# Side-chain swaps in a minibinder against a fungal Zf-PARP domain

The surface this binder covers is made of several strands, the loops beside them and the edge of a helix, with both charged and nonpolar side chains. It belongs to a Zf-PARP-domain-containing protein from Gymnopus androsaceus JB14.

Target sequence: MPGYCLEYASTSRAKCKGRKPCGGTVIHQGSLRLGCTVEFNGKECFAWRHWGCTTTKVIANMKAQFPDASDVDGFEELRAGDQAKIIQAWKDGRVADEDSVSKSFFKPPSFSNPSLDCQSFEC

Starting binder, 65 residues: PPPIDLLTDEQREKVREAIYEGMGQEDFEQLVREFKDRIGEENAREGVFMVRMEDDEELKDFYNQ

Backbone model:
């Protein structure tokens, strides 16, 4: 049976296997990623993609095996905010626009993400 | 020759398209069935997997552990 796994990337060495613009880009350490497995020579081998580039086809395939998003391996170890996003994707049959990589292509850079100004160098 | 080279460019691209759509075990086996008639099942199976490993260092590490 095909397998699926959710986790935060442990390294920055995997490249996303999704379609453009996500595909071929590095999955940075700590990013939420979805693994799709294929068995080869008795081993399960994962192909990773950013959660934000997960397609409606991929979600439909996962729902066919796991009607409840919480049954996917690794889901229970995720942060609550990310769990809620995944549950919403199961309900919608797609990743929300604000979570999608393709939507973010048209957003201006966010300077509020450099809340590195809030880093504790001086605190 | 390595099994990935036994596939045609069109066959390799077909594997990449399946990966983009979230290749599952059924999709993998279907590609093997499609390719095995000319080059044999073992070569087809390994060739498809080699395309999947192509630029994925983490998958290569997992495979070689």
């Amino acid at each position: 049976m095909p397998g699926y796994c959710l986790e935060y990337a442990s390294t920055s060495r995997a490249k996303c296997k999704g379609r453009k613009p996500c595909g071929g880009t590095v999955i940075h350490q700590g990013s939420l990623r979805l693994g799709c497995t294929v068995e080869f020579n008795g081993k399960e081998c994962f192909a990773w993609r950013h959660w934000g580039c997960t397609t409606t086809k991929v979600i439909a395939n996962m729902k066919a095996q796991f009607p409840d998003a919480s049954d996917v391996d690794g889901f229970e170890e995720l942060r609550a905010g990310d769990q809620a996003k995944i549950i919403q994707a199961w309900k919608d049959g797609r990743v929300a626009d604000e979570d999608s990589v393709s939507k973010s292509f048209f957003k201006p850079p966010s300077f509020s993400n450099p809340s590195l100004d809030c880093q504790s160098f001086e605190c | 020759p390595p099994p990935i080279d036994l596939l045609t460019d069109e066959q390799r691209e077909k594997v990449r398209e399946a990966i983009y759509e979230g290749m599952g075990q059924e999709d993998f086996e279907q590609l093997v069935r499609e390719f095995k008639d000319r080059i044999g099942e073992e070569n087809a199976r390994e060739g498809v997997f080699m395309v999947r490993m192509e630029d994925d260092e983490e998958l290569k590490d997992f495979y070689n552990q």

All structures and outcomes here are computed, by predicting each complex and assessing its interface, and none is measured. Every swap is in the binder, and each design is compared with the reference, the best design so far. The starting binder, which has no reliable predicted pose, is the first reference.

## Gly24 to Val

What happens when loop residue Gly24 becomes Val? The design ranks better and becomes the reference. A pose emerges, with Val24 resting against the target's Gly3 and Tyr4. Valine probably helps by supplying a nonpolar side chain where glycine has none, and it may also stiffen the loop.

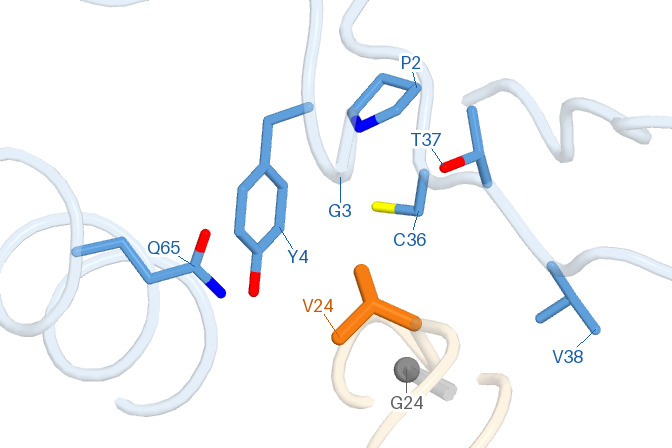
Gly24 to Val near target Gly3 and Tyr4, with the old side chain gray, the new one orange and target residues blue. Here and below, any dashes link polar atoms that lie close in one sampled model; a bond that most other predictions lack is treated as absent in the text.

## Met23 to Val and Arg45 to Gln

How do Val for loop residue Met23 and Gln for Arg45 in helix 3 fare together? They rank worse. In the reference, Met23 lies against target Val38 and Arg45 against target Phe40, whereas the variant has no dependable pose. Either shorter side chain might fail to reach its partner.

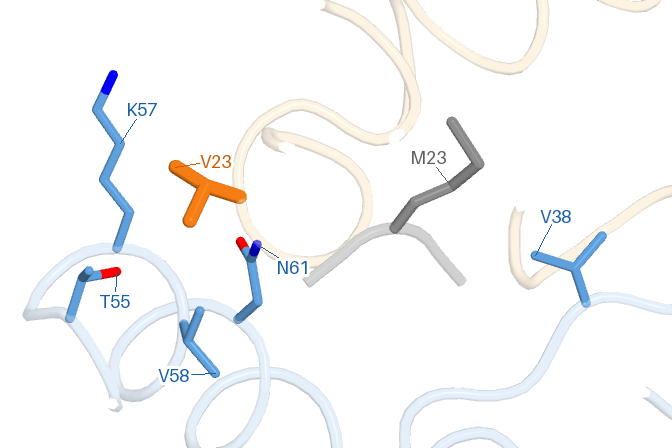
Met23 to Val, laid onto the earlier pose near target Val38, Lys57 and Val58.

## Tyr20 to Lys

Can Lys stand in for Tyr20 in helix 1? This design ranks far worse. Tyr20 leans on the target's Gly18 and Arg19, and its backbone hydrogen-bonds to target Arg49. With lysine the pose becomes uncertain, possibly because a slender chain cannot replace the ring's broad surface.

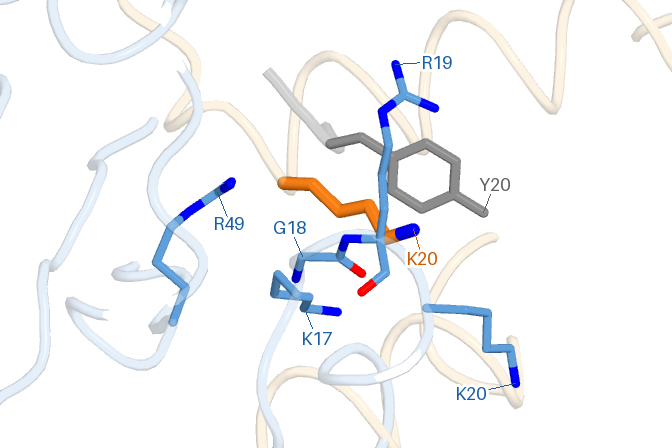
Tyr20 to Lys, laid onto the earlier pose near target Gly18, Arg19 and Arg49.

## Val24 to Ser and Phe28 to Val

What follows from putting Ser at loop position 24 and Val at position 28 in helix 2? The pair underperforms badly in silico. Val24 had covered target Gly3 and Tyr4, and Phe28 target Val38, but now no clear placement is found. Both swaps remove nonpolar surface, so either could be responsible.

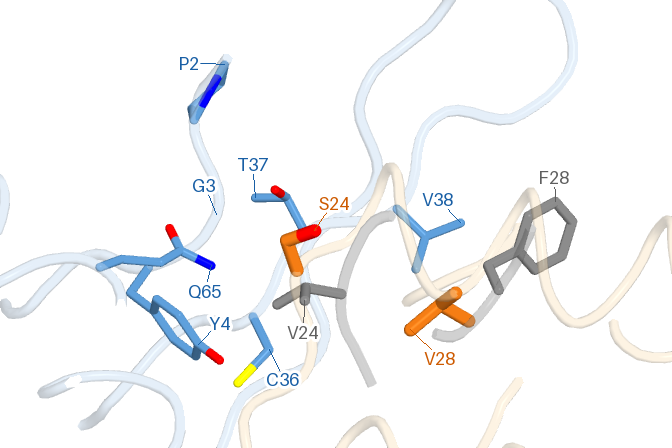
Val24 to Ser and Phe28 to Val, laid onto the earlier pose near target Gly3, Tyr4 and Val38.

## Arg52 to Leu

What does Leu do in place of Arg52 in helix 3? It ranks far better, giving a new reference. Arginine hydrogen-bonded to the backbone of target Cys36 and Cys45 and touched target Val38 and Ala47. Leucine gives up those bonds, keeps the backbone bond to target Lys17, and nestles against both that lysine and Val38.

Elsewhere, binder Phe49 gains target Val38 and binder Asp56 gains target Ala14 and Lys15, while binder positions 21, 23 and 24 lose contacts. A compact nonpolar side chain seems to seat this helix better than a long, charged one.

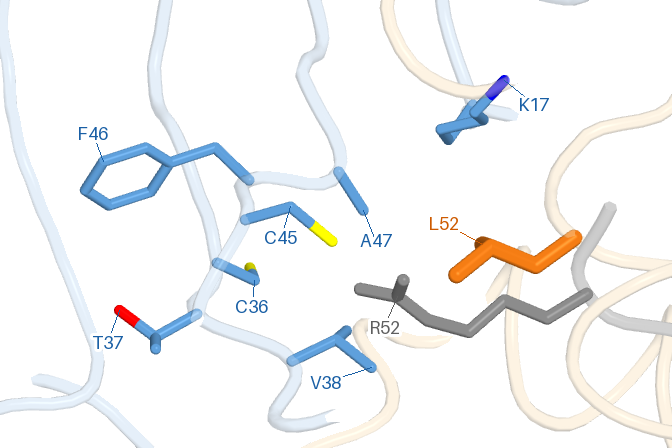
Arg52 to Leu among target Lys17, Cys36, Val38 and Cys45.

## Leu52 to Val and Leu59 to Ile

And if Leu52 becomes Val while Leu59 in helix 4 becomes Ile? The result ranks far worse. Val52 keeps the backbone bond but no longer packs against target Lys17 or Val38, while Ile59 still meets target Cys45. Binder Glu58 also loses its backbone bond to target Arg13. Valine looks too short, though Ile59 may contribute.

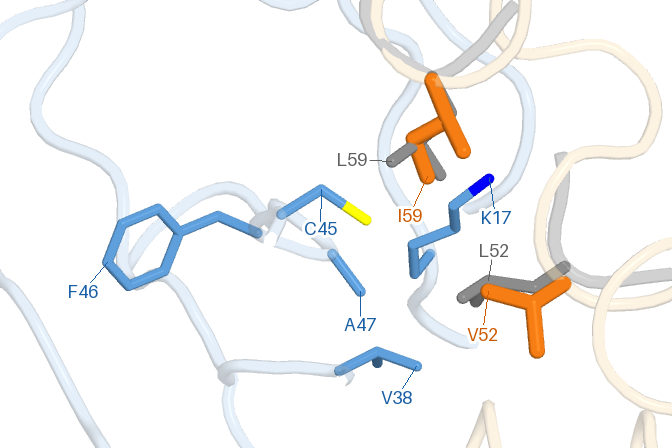
Leu52 to Val and Leu59 to Ile near target Lys17, Val38 and Cys45.

## Phe28 to Leu and Glu57 to Leu

How does leucine serve at both Phe28 and, in helix 4, Glu57? It underperforms by a wide margin. Phe28 sat on target Val38, and Glu57 held target Arg13 through a salt bridge, packing and a backbone bond. The variant has no trustworthy pose, which could reflect the lost ring, the lost charge or both.

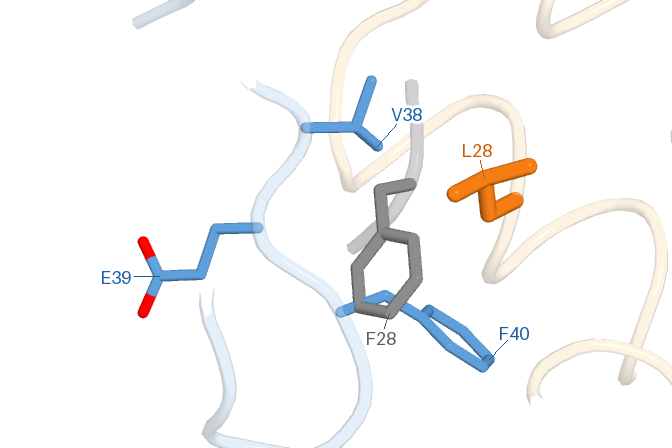
Phe28 to Leu near target Val38, Glu39 and Phe40.

## Pro3 to Ala and Glu21 to Asp

What comes of Ala for Pro3, near the N-terminus, with Asp for Glu21 in helix 1? This design outperforms the reference in silico and replaces it. Position 3 makes no lasting target contact either way. Asp21 preserves the salt bridge to target Arg19 and adds packing on target Lys57. Binder Val24 regains target Tyr4, and binder Gln25 pairs backbones with target Thr37, although binder Asp56 and Phe62 shed some packing. The shorter acid may fit more snugly, but neither swap is tested alone.

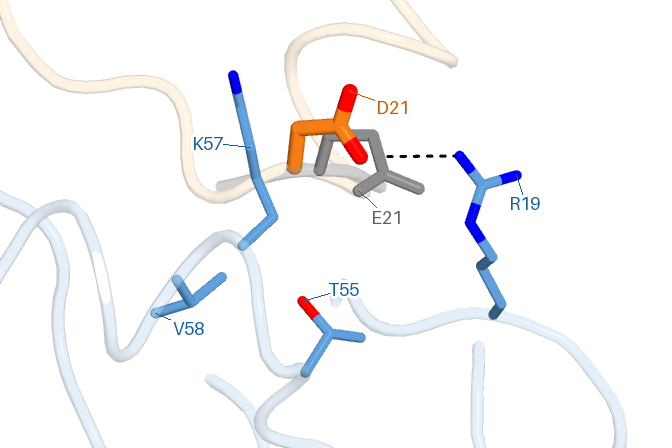
Glu21 to Asp near target Arg19 and Lys57.

## Tyr20 to Glu and Phe62 to Ala

Where does Glu at position 20, with Ala for Phe62 in helix 4, leave the design? It ranks worse. Glu20 retains target Arg19 and Arg49 but lets go of Gly18. Phe62 spanned target Lys43, Glu44 and Cys45, whereas alanine only grazes Lys43. Binder Tyr63 picks up contacts, but binder Glu17, Phe49 and Leu52 lose some. Reduced packing from either swap is a plausible cause.

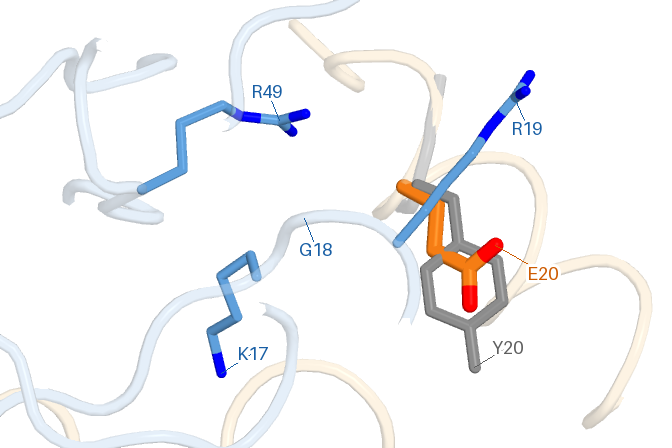
Tyr20 to Glu near target Gly18, Arg19 and Arg49.

## Tyr20 to Arg and Asn64 to Leu

What about Arg at position 20, with Leu for Asn64 in helix 4? The combination ranks better and is carried forward. Arg20 keeps the packing on target Arg19 and the backbone bond to target Arg49, while losing target Gly18 and bringing like charges close. Neither Asn64 nor Leu64 steadily touches the target. These contacts do not explain the gain, and given the lysine result, positive charge alone is an unlikely reason.

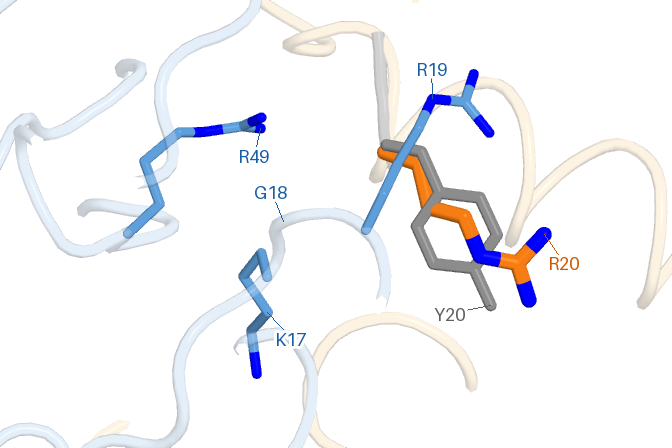
Tyr20 to Arg near target Gly18, Arg19 and Arg49.

## Glu58 to Asn

Does Asn do the job of Glu58 in helix 4? It ranks far worse. Glutamate forms a salt bridge with target Arg33, hydrogen-bonds to target Thr11 and Trp48, and lies against target Arg13 and Ala14, pairing backbones with Arg13. Asparagine contacts only Arg13, and binder Asp56 and Glu57 lose backbone-mediated bonds too. Shorter and neutral, it apparently cannot sustain this network.

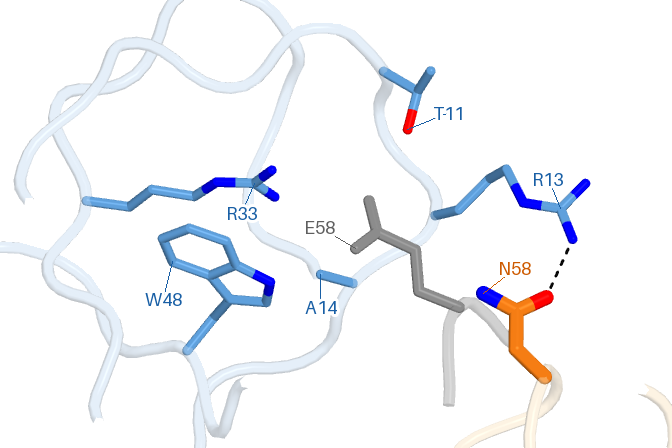
Glu58 to Asn among target Thr11, Arg13, Arg33 and Trp48.

## Leu52 to Ile and Glu57 to Met

How do Ile at position 52 and Met at position 57 compare? Together they underperform heavily. Ile52 touches target Val38 and has a backbone bond to target Lys17, but stops packing on that lysine. Met57 stays against target Arg13 without the salt bridge. Binder Val24 and Gln25 also lose contacts. Altered branching and missing charge are both candidate causes.

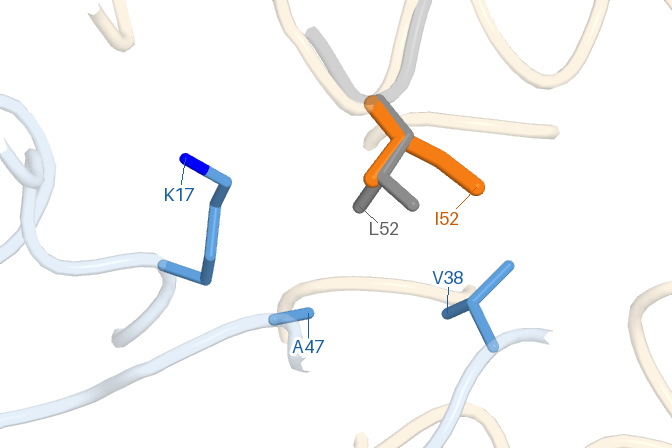
Leu52 to Ile near target Lys17, Val38 and Ala47.

## Glu58 to Leu

What if Glu58 becomes nonpolar Leu? The design ranks far below the reference. Of glutamate's contacts, only packing on target Ala14 survives, and binder residues 55 to 57 lose hydrogen bonds to target Lys15 and Arg13. Together with the asparagine result, this suggests that the site needs a carboxylate with sufficient reach.

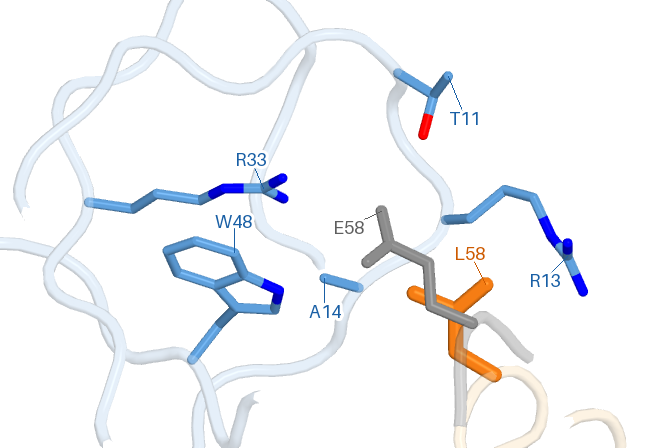
Glu58 to Leu among target Thr11, Ala14, Arg33 and Trp48.

## Phe49 to Trp and Asp61 to Tyr

What is the effect of Trp for Phe49 in helix 3, with Tyr for Asp61 in helix 4? The pair ranks far worse. Phe49 fits against target Val38, Phe40 and Cys45, but tryptophan keeps only Phe40. Tyr61 loses aspartate's salt bridge to target Arg13 and finds no stable partner. Binder Asp55 and Asp56 also release target Lys15. Excess bulk, lost charge or both may be at work.

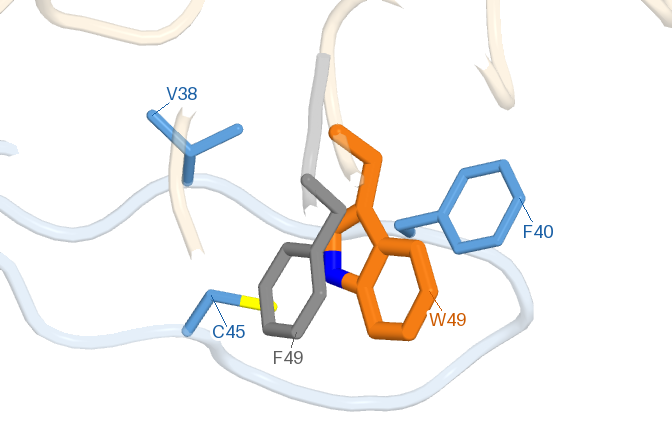
Phe49 to Trp near target Val38, Phe40 and Cys45.

## Gly22 to Leu

How does Leu fare at loop residue Gly22? It underperforms sharply. Glycine just brushes target Cys36, Arg49 and Val58. Leucine instead meets target Lys57, while binder Glu17 loses its salt bridge to target Arg19 and binder Val24 leaves target Tyr4. The loop may need glycine's small size or backbone freedom.

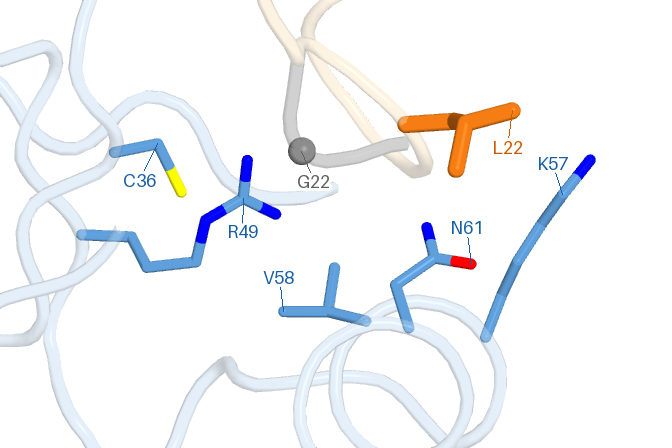
Gly22 to Leu near target Cys36, Arg49, Lys57 and Val58.

## Ile19 to Lys and Asp21 to His

What happens in helix 1 when Ile19 becomes Lys and Asp21 becomes His? The design ranks far worse. Ile19 packed against target Lys17, with a backbone bond to target Arg49, and Asp21 formed salt bridges with target Arg19 and Lys57. The variant cannot be placed reliably. Adding a positive charge and removing an acid could each be costly on this basic patch.

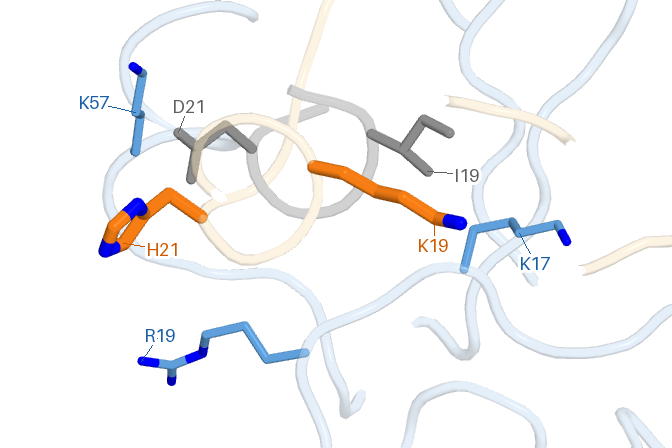
Ile19 to Lys and Asp21 to His near target Lys17, Arg19 and Lys57.

## What this target wants from a binder

The best design carries Pro3 to Ala, Tyr20 to Arg, Glu21 to Asp, Gly24 to Val, Arg52 to Leu and Asn64 to Leu. It ranks far better than the start and has a confidently predicted interface, though real binding is untested.

Final binder: PPAIDLLTDEQREKVREAIRDGMVQEDFEQLVREFKDRIGEENAREGVFMVLMEDDEELKDFYLQ

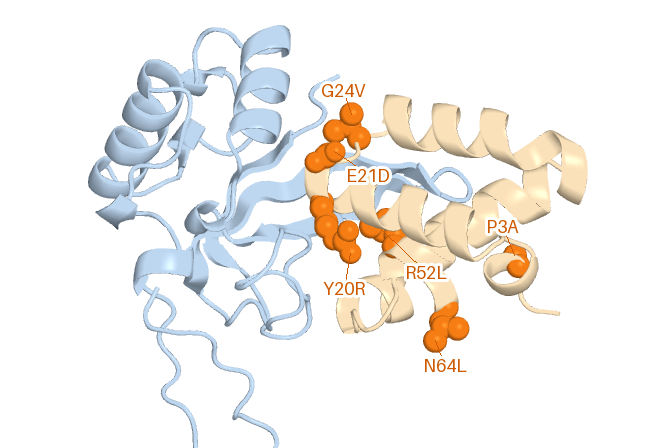
The final complex, with the target pale blue, the binder pale orange and side chains that differ from the start as orange spheres.

The predictions favor well-fitted nonpolar side chains over the target's strands: binder Leu52 against target Lys17 and Val38, and binder Val24 against target Tyr4 and Cys36. Binder Phe28, Phe49 and Phe62 extend this cover across target Val38, Phe40 and Cys45, although they are changed only in paired swaps.

They also favor acids facing the target's basic residues. The clearest case is binder Glu58, which links target Thr11, Arg33 and Trp48. With less direct support, binder Glu57 and Asp61 suit target Arg13, and binder Asp21 suits target Arg19 and Lys57.

The models argue against bulk at binder position 22, lysine at 20 and loss of the acid at 58. Less certainly, they disfavor Val or Ile at 52 and resizing the interface phenylalanines.